Designing an antibody Fv against a charged bacterial surface

This site posed a problem of mixed chemistry: acidic and basic side chains lay close together, alongside nonpolar groups and exposed loop backbone. A binder had to cover that surface while compensating for the water it displaced. The target was a bacterial protein, possibly a single domain, annotated as "Signal peptide prediction". None of these binders was made or assayed, and all structures and binding effects were computed.

Target: MPQFLARTIKLIWASPYTLLGAVVGLLGLATGGGVQRRRGAIEFHGGAVRWLLERVPGIGGAMAMTLGHTILGQTPAALDIAREHEHVHVRQFERWGPLMGPAYVGCSLWLWLCRSGRPYRDNPFEVEAYNHDDCRGPAGHDRA

Starting Fv: VH: QVQLQESGPGLVKPSETLSLTCTVSGFSVSYGYWHWVRQAPGKGLEWLGVIFEDGRTNYNTPFTSRLTISVDTSKNQFSLKLSSVTAADTAVYYCARDRHFALAHWGQGTLVTVSS VL: EIVLTQSPDFQSVTPKEKVTITCRASQSLGIYLHWYQQKPDQSPKLLIKHTTDLESGIPSRFSGSGSGTDFTLTINSLEAEDAATYYCQQQFESPPTFGQGTKLEIK

The two are predicted to dock like this:
């Protein structure tokens, strides 16, 4: 499969969330934030983006958040330190597409309702991202 | 069992370049974010800079003209070069690895004395 | 640059007592403050990340609290091996910065 076609399919598949992230990011730009492009994702920070991220429930705020091919961060420094972690989520959005939201929420809800773990930290999608930060396994274990 | 170990000369003359190497074991230096932090004798901790997975660097403002951080993937090492040193650069130098957004792994530290 | 101001600079404490160390940031950090312990002639050791998250292998007598600009490290029942210097740290804004340190001694 041509690399251009494969990338286009991934962009379309994740596009509902990329659009949502872009809308939030544009609100951030309109309120004093910034934008940059890194590793094929568009990154937004500050302004309304920071305001919203400070208010993410369940974890006392979020340093950064991924929506499709957009990454939202509170500050440029937060984006720098979270980038590899959030790129795991970019690949999850490329894999799960529109189903990413329901799948993530469903796992968190299951953990909460069954008291079987922490809704964020033990969510399989987050465990994958944190395991990437540890570079577990021999060589080439799931890198973003 | 990620382990970090600093190495380099313990004595450097004023105006010369301080050069240190951090050897990483149990983890590939190609992944993650690698920091240098120093501590003057009897003083607090001072962050010097970081090199990111993609090779970009970010240096603390006082050091932007004098500091270079680089990676040698073939030796699984990253290094620090600080040019034009003075007695004020006498410190214990630590390498550290960023893990889960905090400095979770530290080397043992190496004292570098700048003495005329 | 974000300045982290710790209080007290020094504290001498009787074993088994509760110890409280504070860190005040010059700007809001949300919850993104970390605590380190440094024993004499040793490297710093991460205790707590993101205000409250105890690092693996750290005794449960250590806890953290706070948000925004005011943060607290608490040692509920001080042990002799807890004599060290404690630093708060942030890397939420560039450049990463540390507090000036709090030296903790055993009476």

Numbering ran sequentially along each chain rather than by an antibody scheme. Binder residues are labelled heavy-chain or light-chain below, and all others belong to the target. Each variant was built from and compared with the working design, the best one up to that point.

The first variant carried light-chain Y32F in CDR-L1, where tyrosine had hydrogen-bonded to the backbone of G61 and M63 and rested against M63. The change was predicted to improve binding and entered the working design. Phenylalanine lay against A62 and M63, suggesting that the hydroxyl's bonds had not repaid the cost of removing its water.

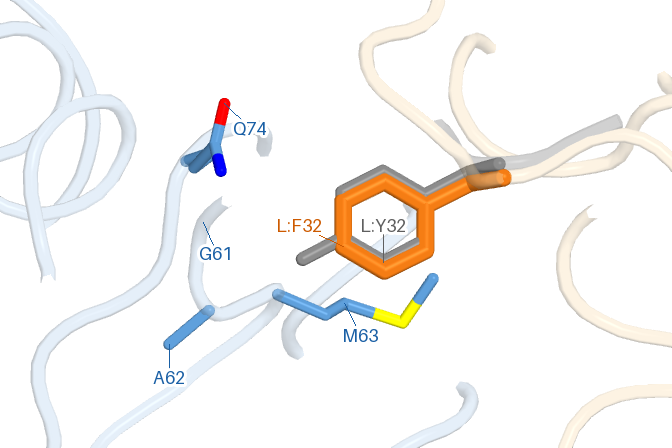
Light-chain Y32F is shown near G61, A62, M63 and Q74, with the old side chain gray, the new one orange and the target's residues blue. Throughout, dashed lines are the polar contacts of just the one model drawn; the discussion ignores those that don't recur across predictions.

Heavy-chain E53Q, in CDR-H2, neutralized a glutamate that pressed against the similarly charged E84. The predicted effect was strongly negative, and the change was set aside. The variant could not be placed reliably on the target, so no contacts explained why removing an apparent repulsion hurt.

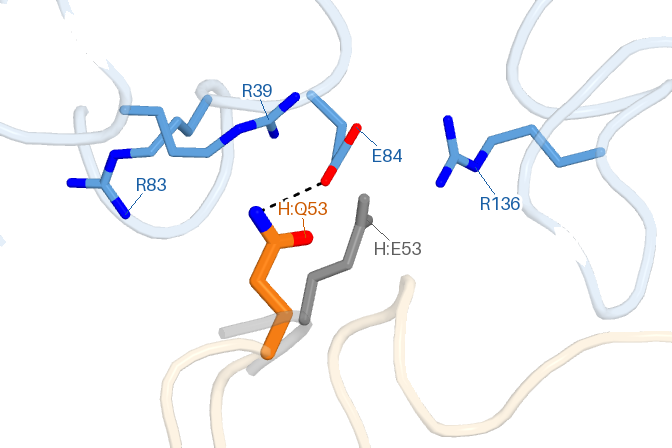
Heavy-chain E53Q is shown with target R39, R83, E84 and R136.

Light-chain I31P replaced a CDR-L1 isoleucine that touched G60. It was predicted to impair binding severely and was dropped. No dependable complex emerged, but proline restricts the backbone and lacks an amide hydrogen, so it may have distorted the loop.

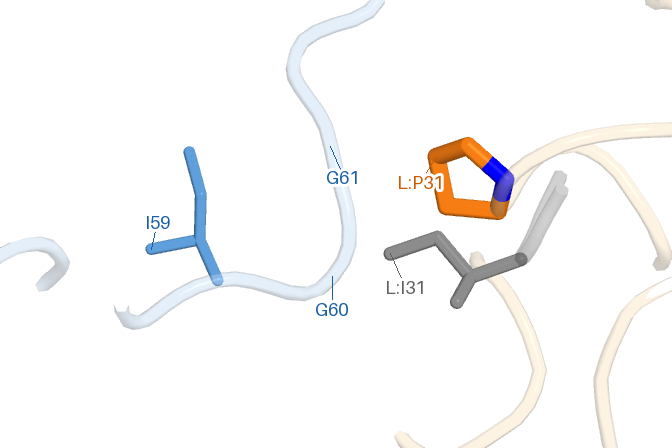
Light-chain I31P is overlaid on the earlier design's pose beside target I59, G60 and G61.

Heavy-chain Y33S/E53Q came together with light-chain F92L. The CDR-H1 tyrosine had contacted I81 and E84 and hydrogen-bonded to the backbone of D80 and E84, while the glutamate sat against E84. The CDR-L3 phenylalanine had touched R50, Q74 and T75. This variant came out ahead in the prediction and became the working design.

The serine had no lasting contact, the glutamine hydrogen-bonded to E84, and the leucine met M63, Q74 and T75, keeping its backbone bond to T75. Removing the bulky tyrosine may have let the previously unfavorable glutamine settle, though no single change could be credited.

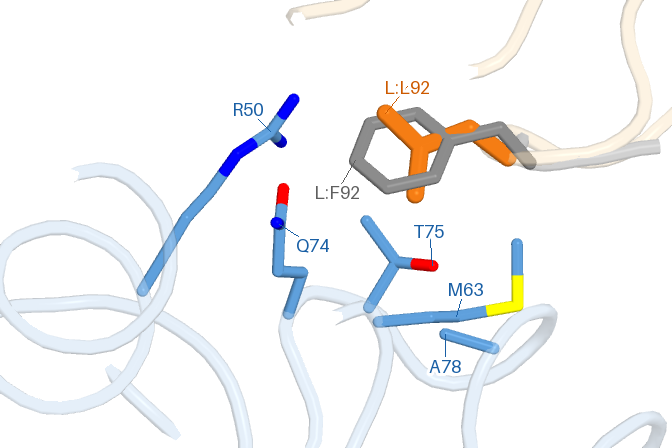
Light-chain F92L is shown with target R50, M63, Q74, T75 and A78.

Light-chain T52S altered a CDR-L2 residue with no persistent target contact. It was predicted to be neutral and was not kept. Serine likewise found no partner, so the missing methyl group probably mattered little.

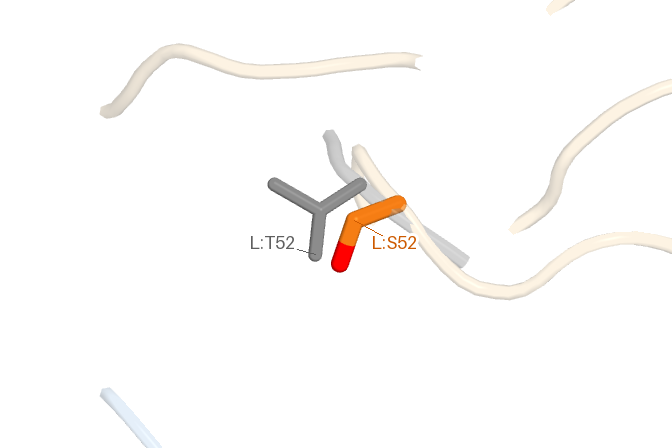
Light-chain T52S is shown with no target residue near enough to draw.

Light-chain L92V shortened the leucine lying against M63, Q74 and T75. It was expected to hurt, so leucine stayed. Valine retained M63 and the backbone bond to T75 but lost the other packing, and CDR-H3 contacts also thinned. Its reach was probably too short.

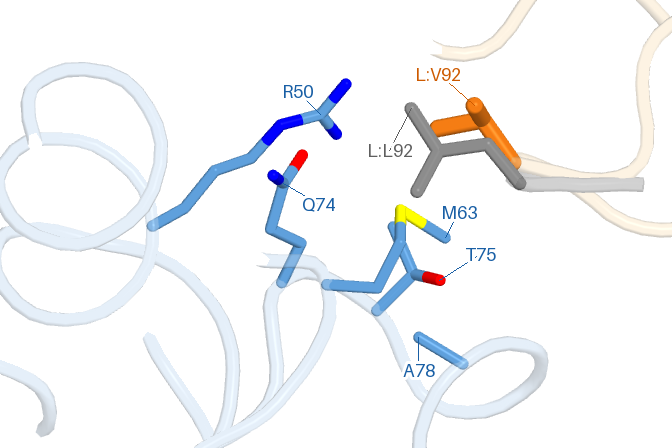
Light-chain L92V is shown near target M63, Q74 and T75.

Light-chain E93G removed a CDR-L3 side chain that formed a salt bridge with R50 and touched T75. The variant came out behind in the prediction and was discarded. Glycine only grazed A77, and a new backbone bond from light-chain S28 to R50 apparently could not offset the loss of the charge pair and some CDR-H3 contacts.

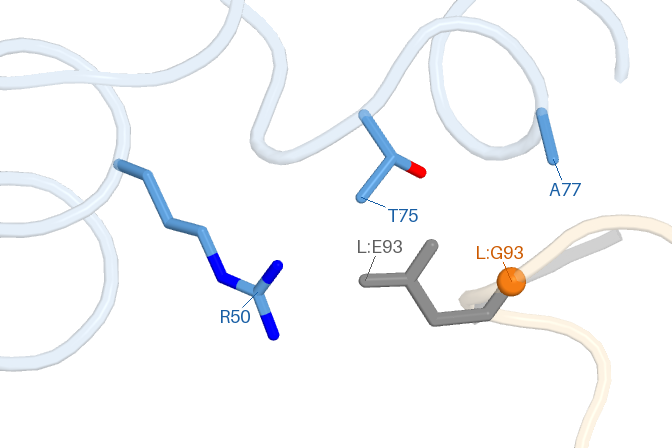
Light-chain E93G is shown with target R50, T75 and A77.

Light-chain L29I changed the branching of a CDR-L1 residue that had no regular contact with the target. The predicted effect was positive, and it joined the working design. Isoleucine also stayed off the target, yet heavy-chain G26 and S28 gained backbone hydrogen bonds to R136, and heavy-chain F27 packed against it. Heavy-chain H100 lost its bond to D134, and light-chain F32 its contact with G61. A shift in how the whole Fv sat was a plausible, indirect cause.

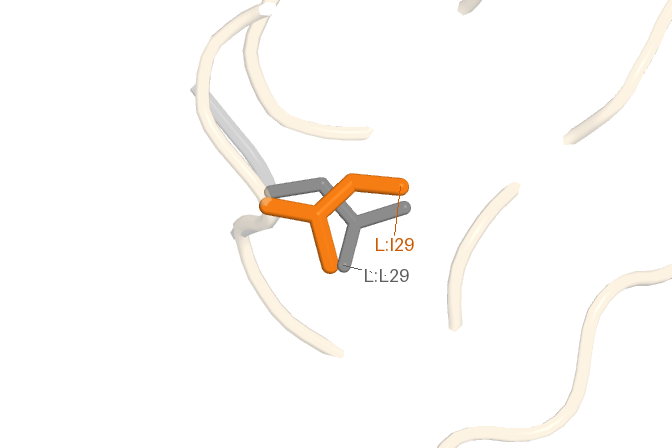
Light-chain L29I is shown with no target residue within drawing range.

Heavy-chain Q53E was combined with light-chain T52S/L92F. The glutamine had bonded to E84, the threonine had no partner, and the leucine had packed against M63 and Q74. The set was predicted to be strongly deleterious and was rejected. Glutamate paired with R39 but again faced E84, while phenylalanine added packing against R50 and T75. Charge repulsion and the loss of the backbone bonds to R136 may both have contributed.

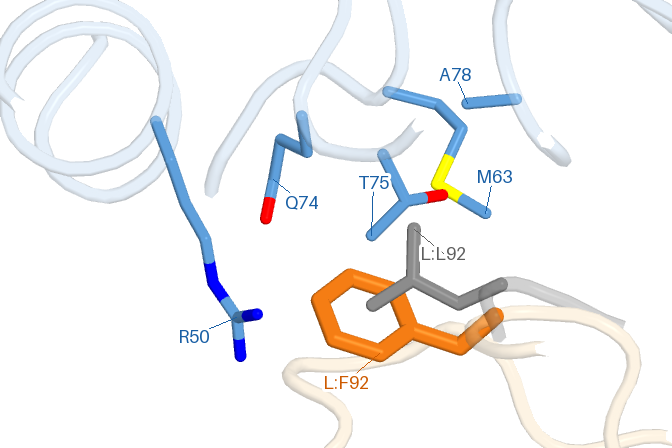
Light-chain L92F is shown with target R50, M63, Q74 and T75.

Another variant joined heavy-chain S33N/R56N to light-chain L92F. The serine had been free of contacts, the CDR-H2 arginine had paired with D80 and touched R38, and the leucine had met M63 and Q74. It came out far behind in the prediction and was dropped. Heavy-chain N33 bonded to the I81 backbone and the phenylalanine reached R50, but heavy-chain N56 merely brushed R38, and the R136 contacts disappeared. The individual effects could not be separated.

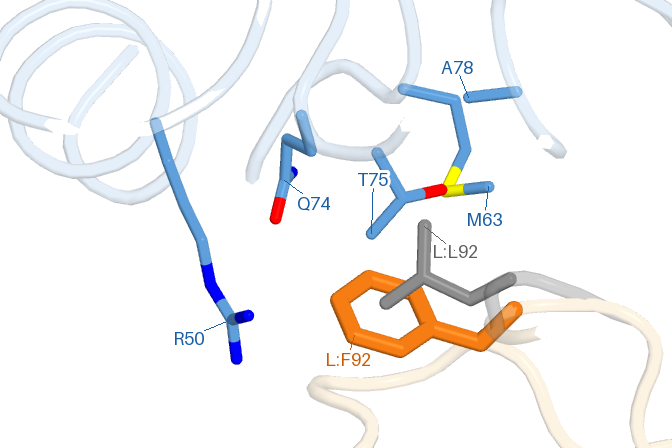
Light-chain L92F is shown among target R50, M63, Q74, T75 and A78.

Heavy-chain S28Q lengthened a CDR-H1 residue whose backbone bonded to that of R136. It was predicted to be neutral, and serine stayed. Glutamine rested against G137 instead, while heavy-chain Q53 lost its bond to E84, perhaps an even trade overall.

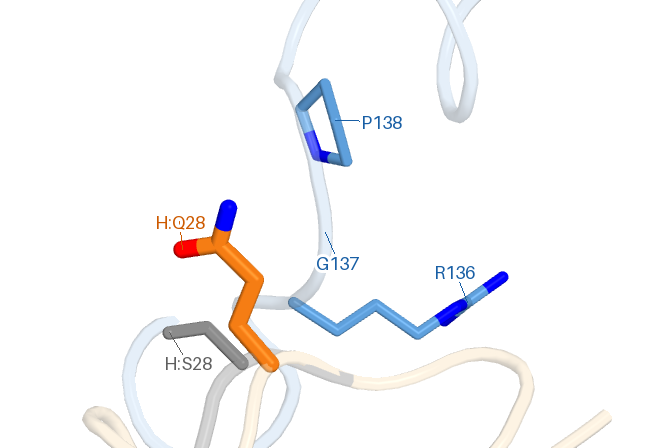
Heavy-chain S28Q is shown with target R136, G137 and P138.

Heavy-chain G26D added an acid where CDR-H1 backbone bonded to R136. Predicted binding was essentially unchanged, and the change was not adopted. Aspartate preserved that bond, which presumably needed no particular side chain, although heavy-chain S28 lost its own.

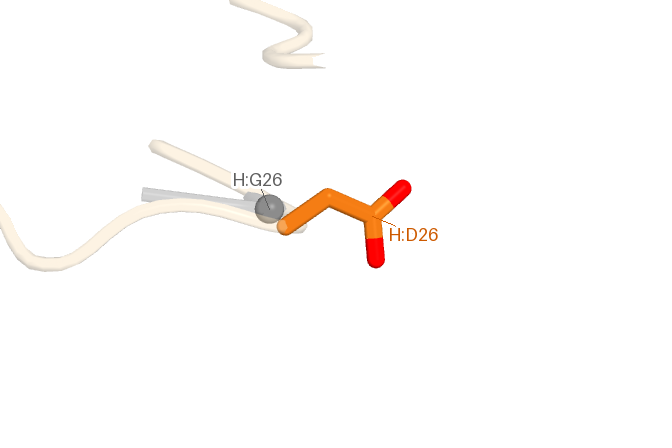
Heavy-chain G26D is shown with no target residue drawn.

Heavy-chain R56D reversed a charge that paired with D80 but lay near R38 and R83. The variant came out about level in the prediction, so arginine remained. The new aspartate and heavy-chain D54 formed salt bridges with R38 as the R136 contacts fell away. This mixed patch seemed able to accommodate either charge.

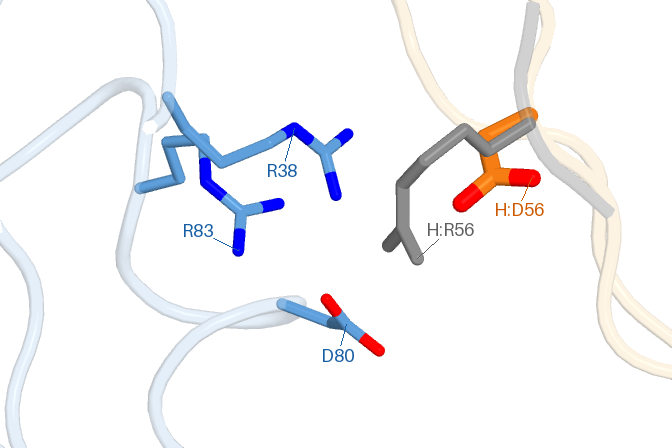
Heavy-chain R56D is shown with target R38, D80 and R83.

Heavy-chain H100V accompanied light-chain I31Q/Q91F. The CDR-H3 histidine had packed and hydrogen-bonded with Y130 and D133, the isoleucine had touched G60, and the CDR-L3 glutamine had touched I81. The combination was expected to hurt greatly and was discarded. Valine kept only the Y130 packing, the new glutamine scarcely reached G60, and phenylalanine still met I81. Losing histidine's polar bonds was a plausible cause, though it was not isolated.

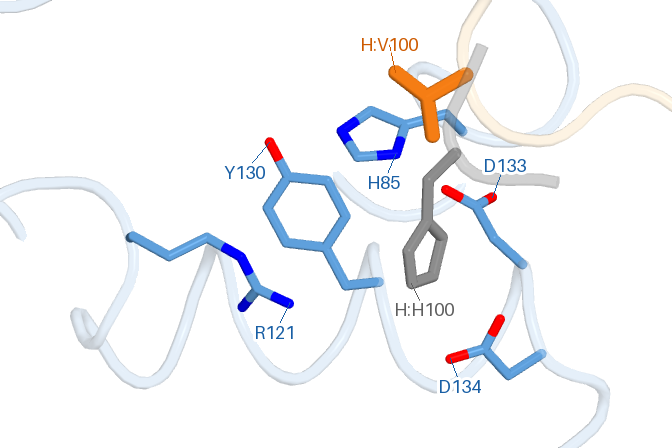
Heavy-chain H100V is shown with target H85, R121, Y130, D133 and D134.

Light-chain F32Y returned a hydroxyl to the ring lying against A62 and M63. The predicted effect was negative, so phenylalanine stayed. Tyrosine bonded to the backbone of G61, A62 and M63, but CDR-H1 lost its bonds to R136. Satisfying the hydroxyl may have cost a better fit elsewhere.

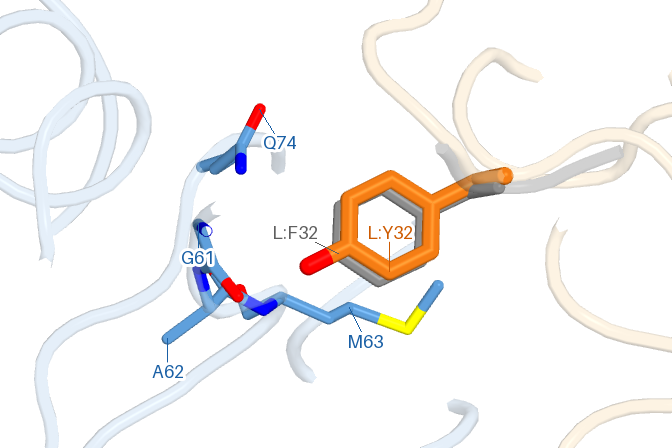
Light-chain F32Y is shown with target G61, A62, M63 and Q74.

Heavy-chain Q53N/R56D and light-chain L92R replaced, respectively, the partner of E84, the partner of D80, and the leucine against M63 and Q74. The variant was predicted to impair binding sharply and was rejected. Its placement was too uncertain to interpret, though a shorter amide or a new positive charge near R50 could have been costly.

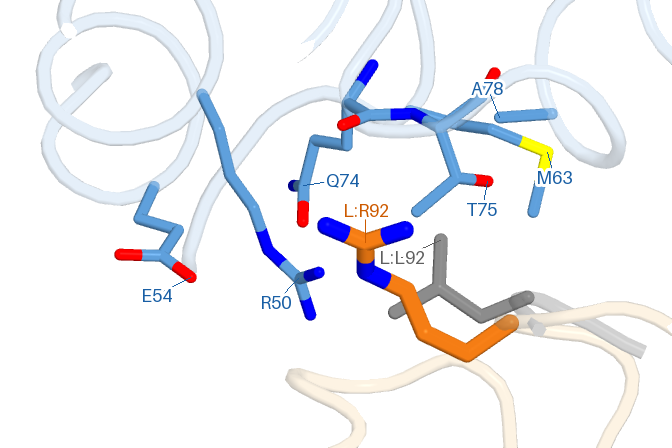
Light-chain L92R is overlaid on the earlier design's pose near target R50, E54, M63 and Q74.

Light-chain I31Y/F32T/L92F changed the residues covering G60, A62, M63 and Q74. Its predicted effect was strongly negative, and the working design stood. Tyrosine still touched G60 and the new phenylalanine reached R50, but threonine held only M63, and the R136 contacts vanished. Redistributing bulk may have shifted the Fv.

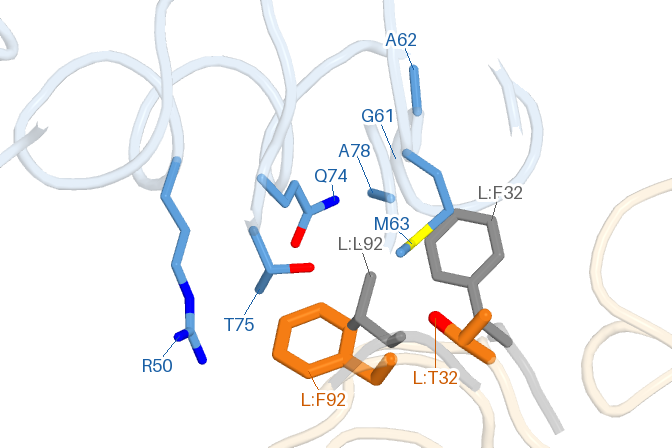
Light-chain F32T/L92F is shown with target R50, G61, A62, M63, Q74 and T75.

The best design overall carried heavy-chain Y33S/E53Q and light-chain L29I/Y32F/F92L. It came out far ahead of the start in the prediction, with a confidently modelled interface.

Final Fv: VH: QVQLQESGPGLVKPSETLSLTCTVSGFSVSYGSWHWVRQAPGKGLEWLGVIFQDGRTNYNTPFTSRLTISVDTSKNQFSLKLSSVTAADTAVYYCARDRHFALAHWGQGTLVTVSS VL: EIVLTQSPDFQSVTPKEKVTITCRASQSIGIFLHWYQQKPDQSPKLLIKHTTDLESGIPSRFSGSGSGTDFTLTINSLEAEDAATYYCQQQLESPPTFGQGTKLEIK

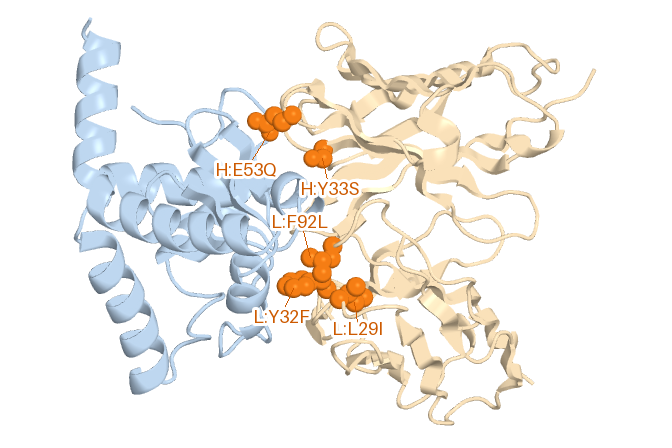
The whole final complex is shown with the target pale blue, the binder pale orange and the side chains that differ from the start as orange spheres.

Against this target, the predictions favored well-sized nonpolar groups around M63: phenylalanine over tyrosine at light-chain 32, and leucine over valine at light-chain 92. They also favored isoleucine at light-chain 29, off the interface, and an acid at light-chain 93 facing R50. Opposite E84, heavy-chain Q53 was favored only alongside heavy-chain S33 and light-chain L92, whereas heavy-chain 56 accepted either charge.

The modelled interface also rested on heavy-chain F101 against I81, A82, H85 and Y130, heavy-chain H100 bonding to Y130 and D133, heavy-chain R99 pairing with D134, and CDR-H1 backbone holding R136, although those CDR-H3 residues were never changed singly. The predictions argued against proline at light-chain 31, glycine at light-chain 93 and, on evidence from combinations only, phenylalanine or arginine at light-chain 92. Overall, they favored a fit across both chains above extra hydrogen bonds at any one spot.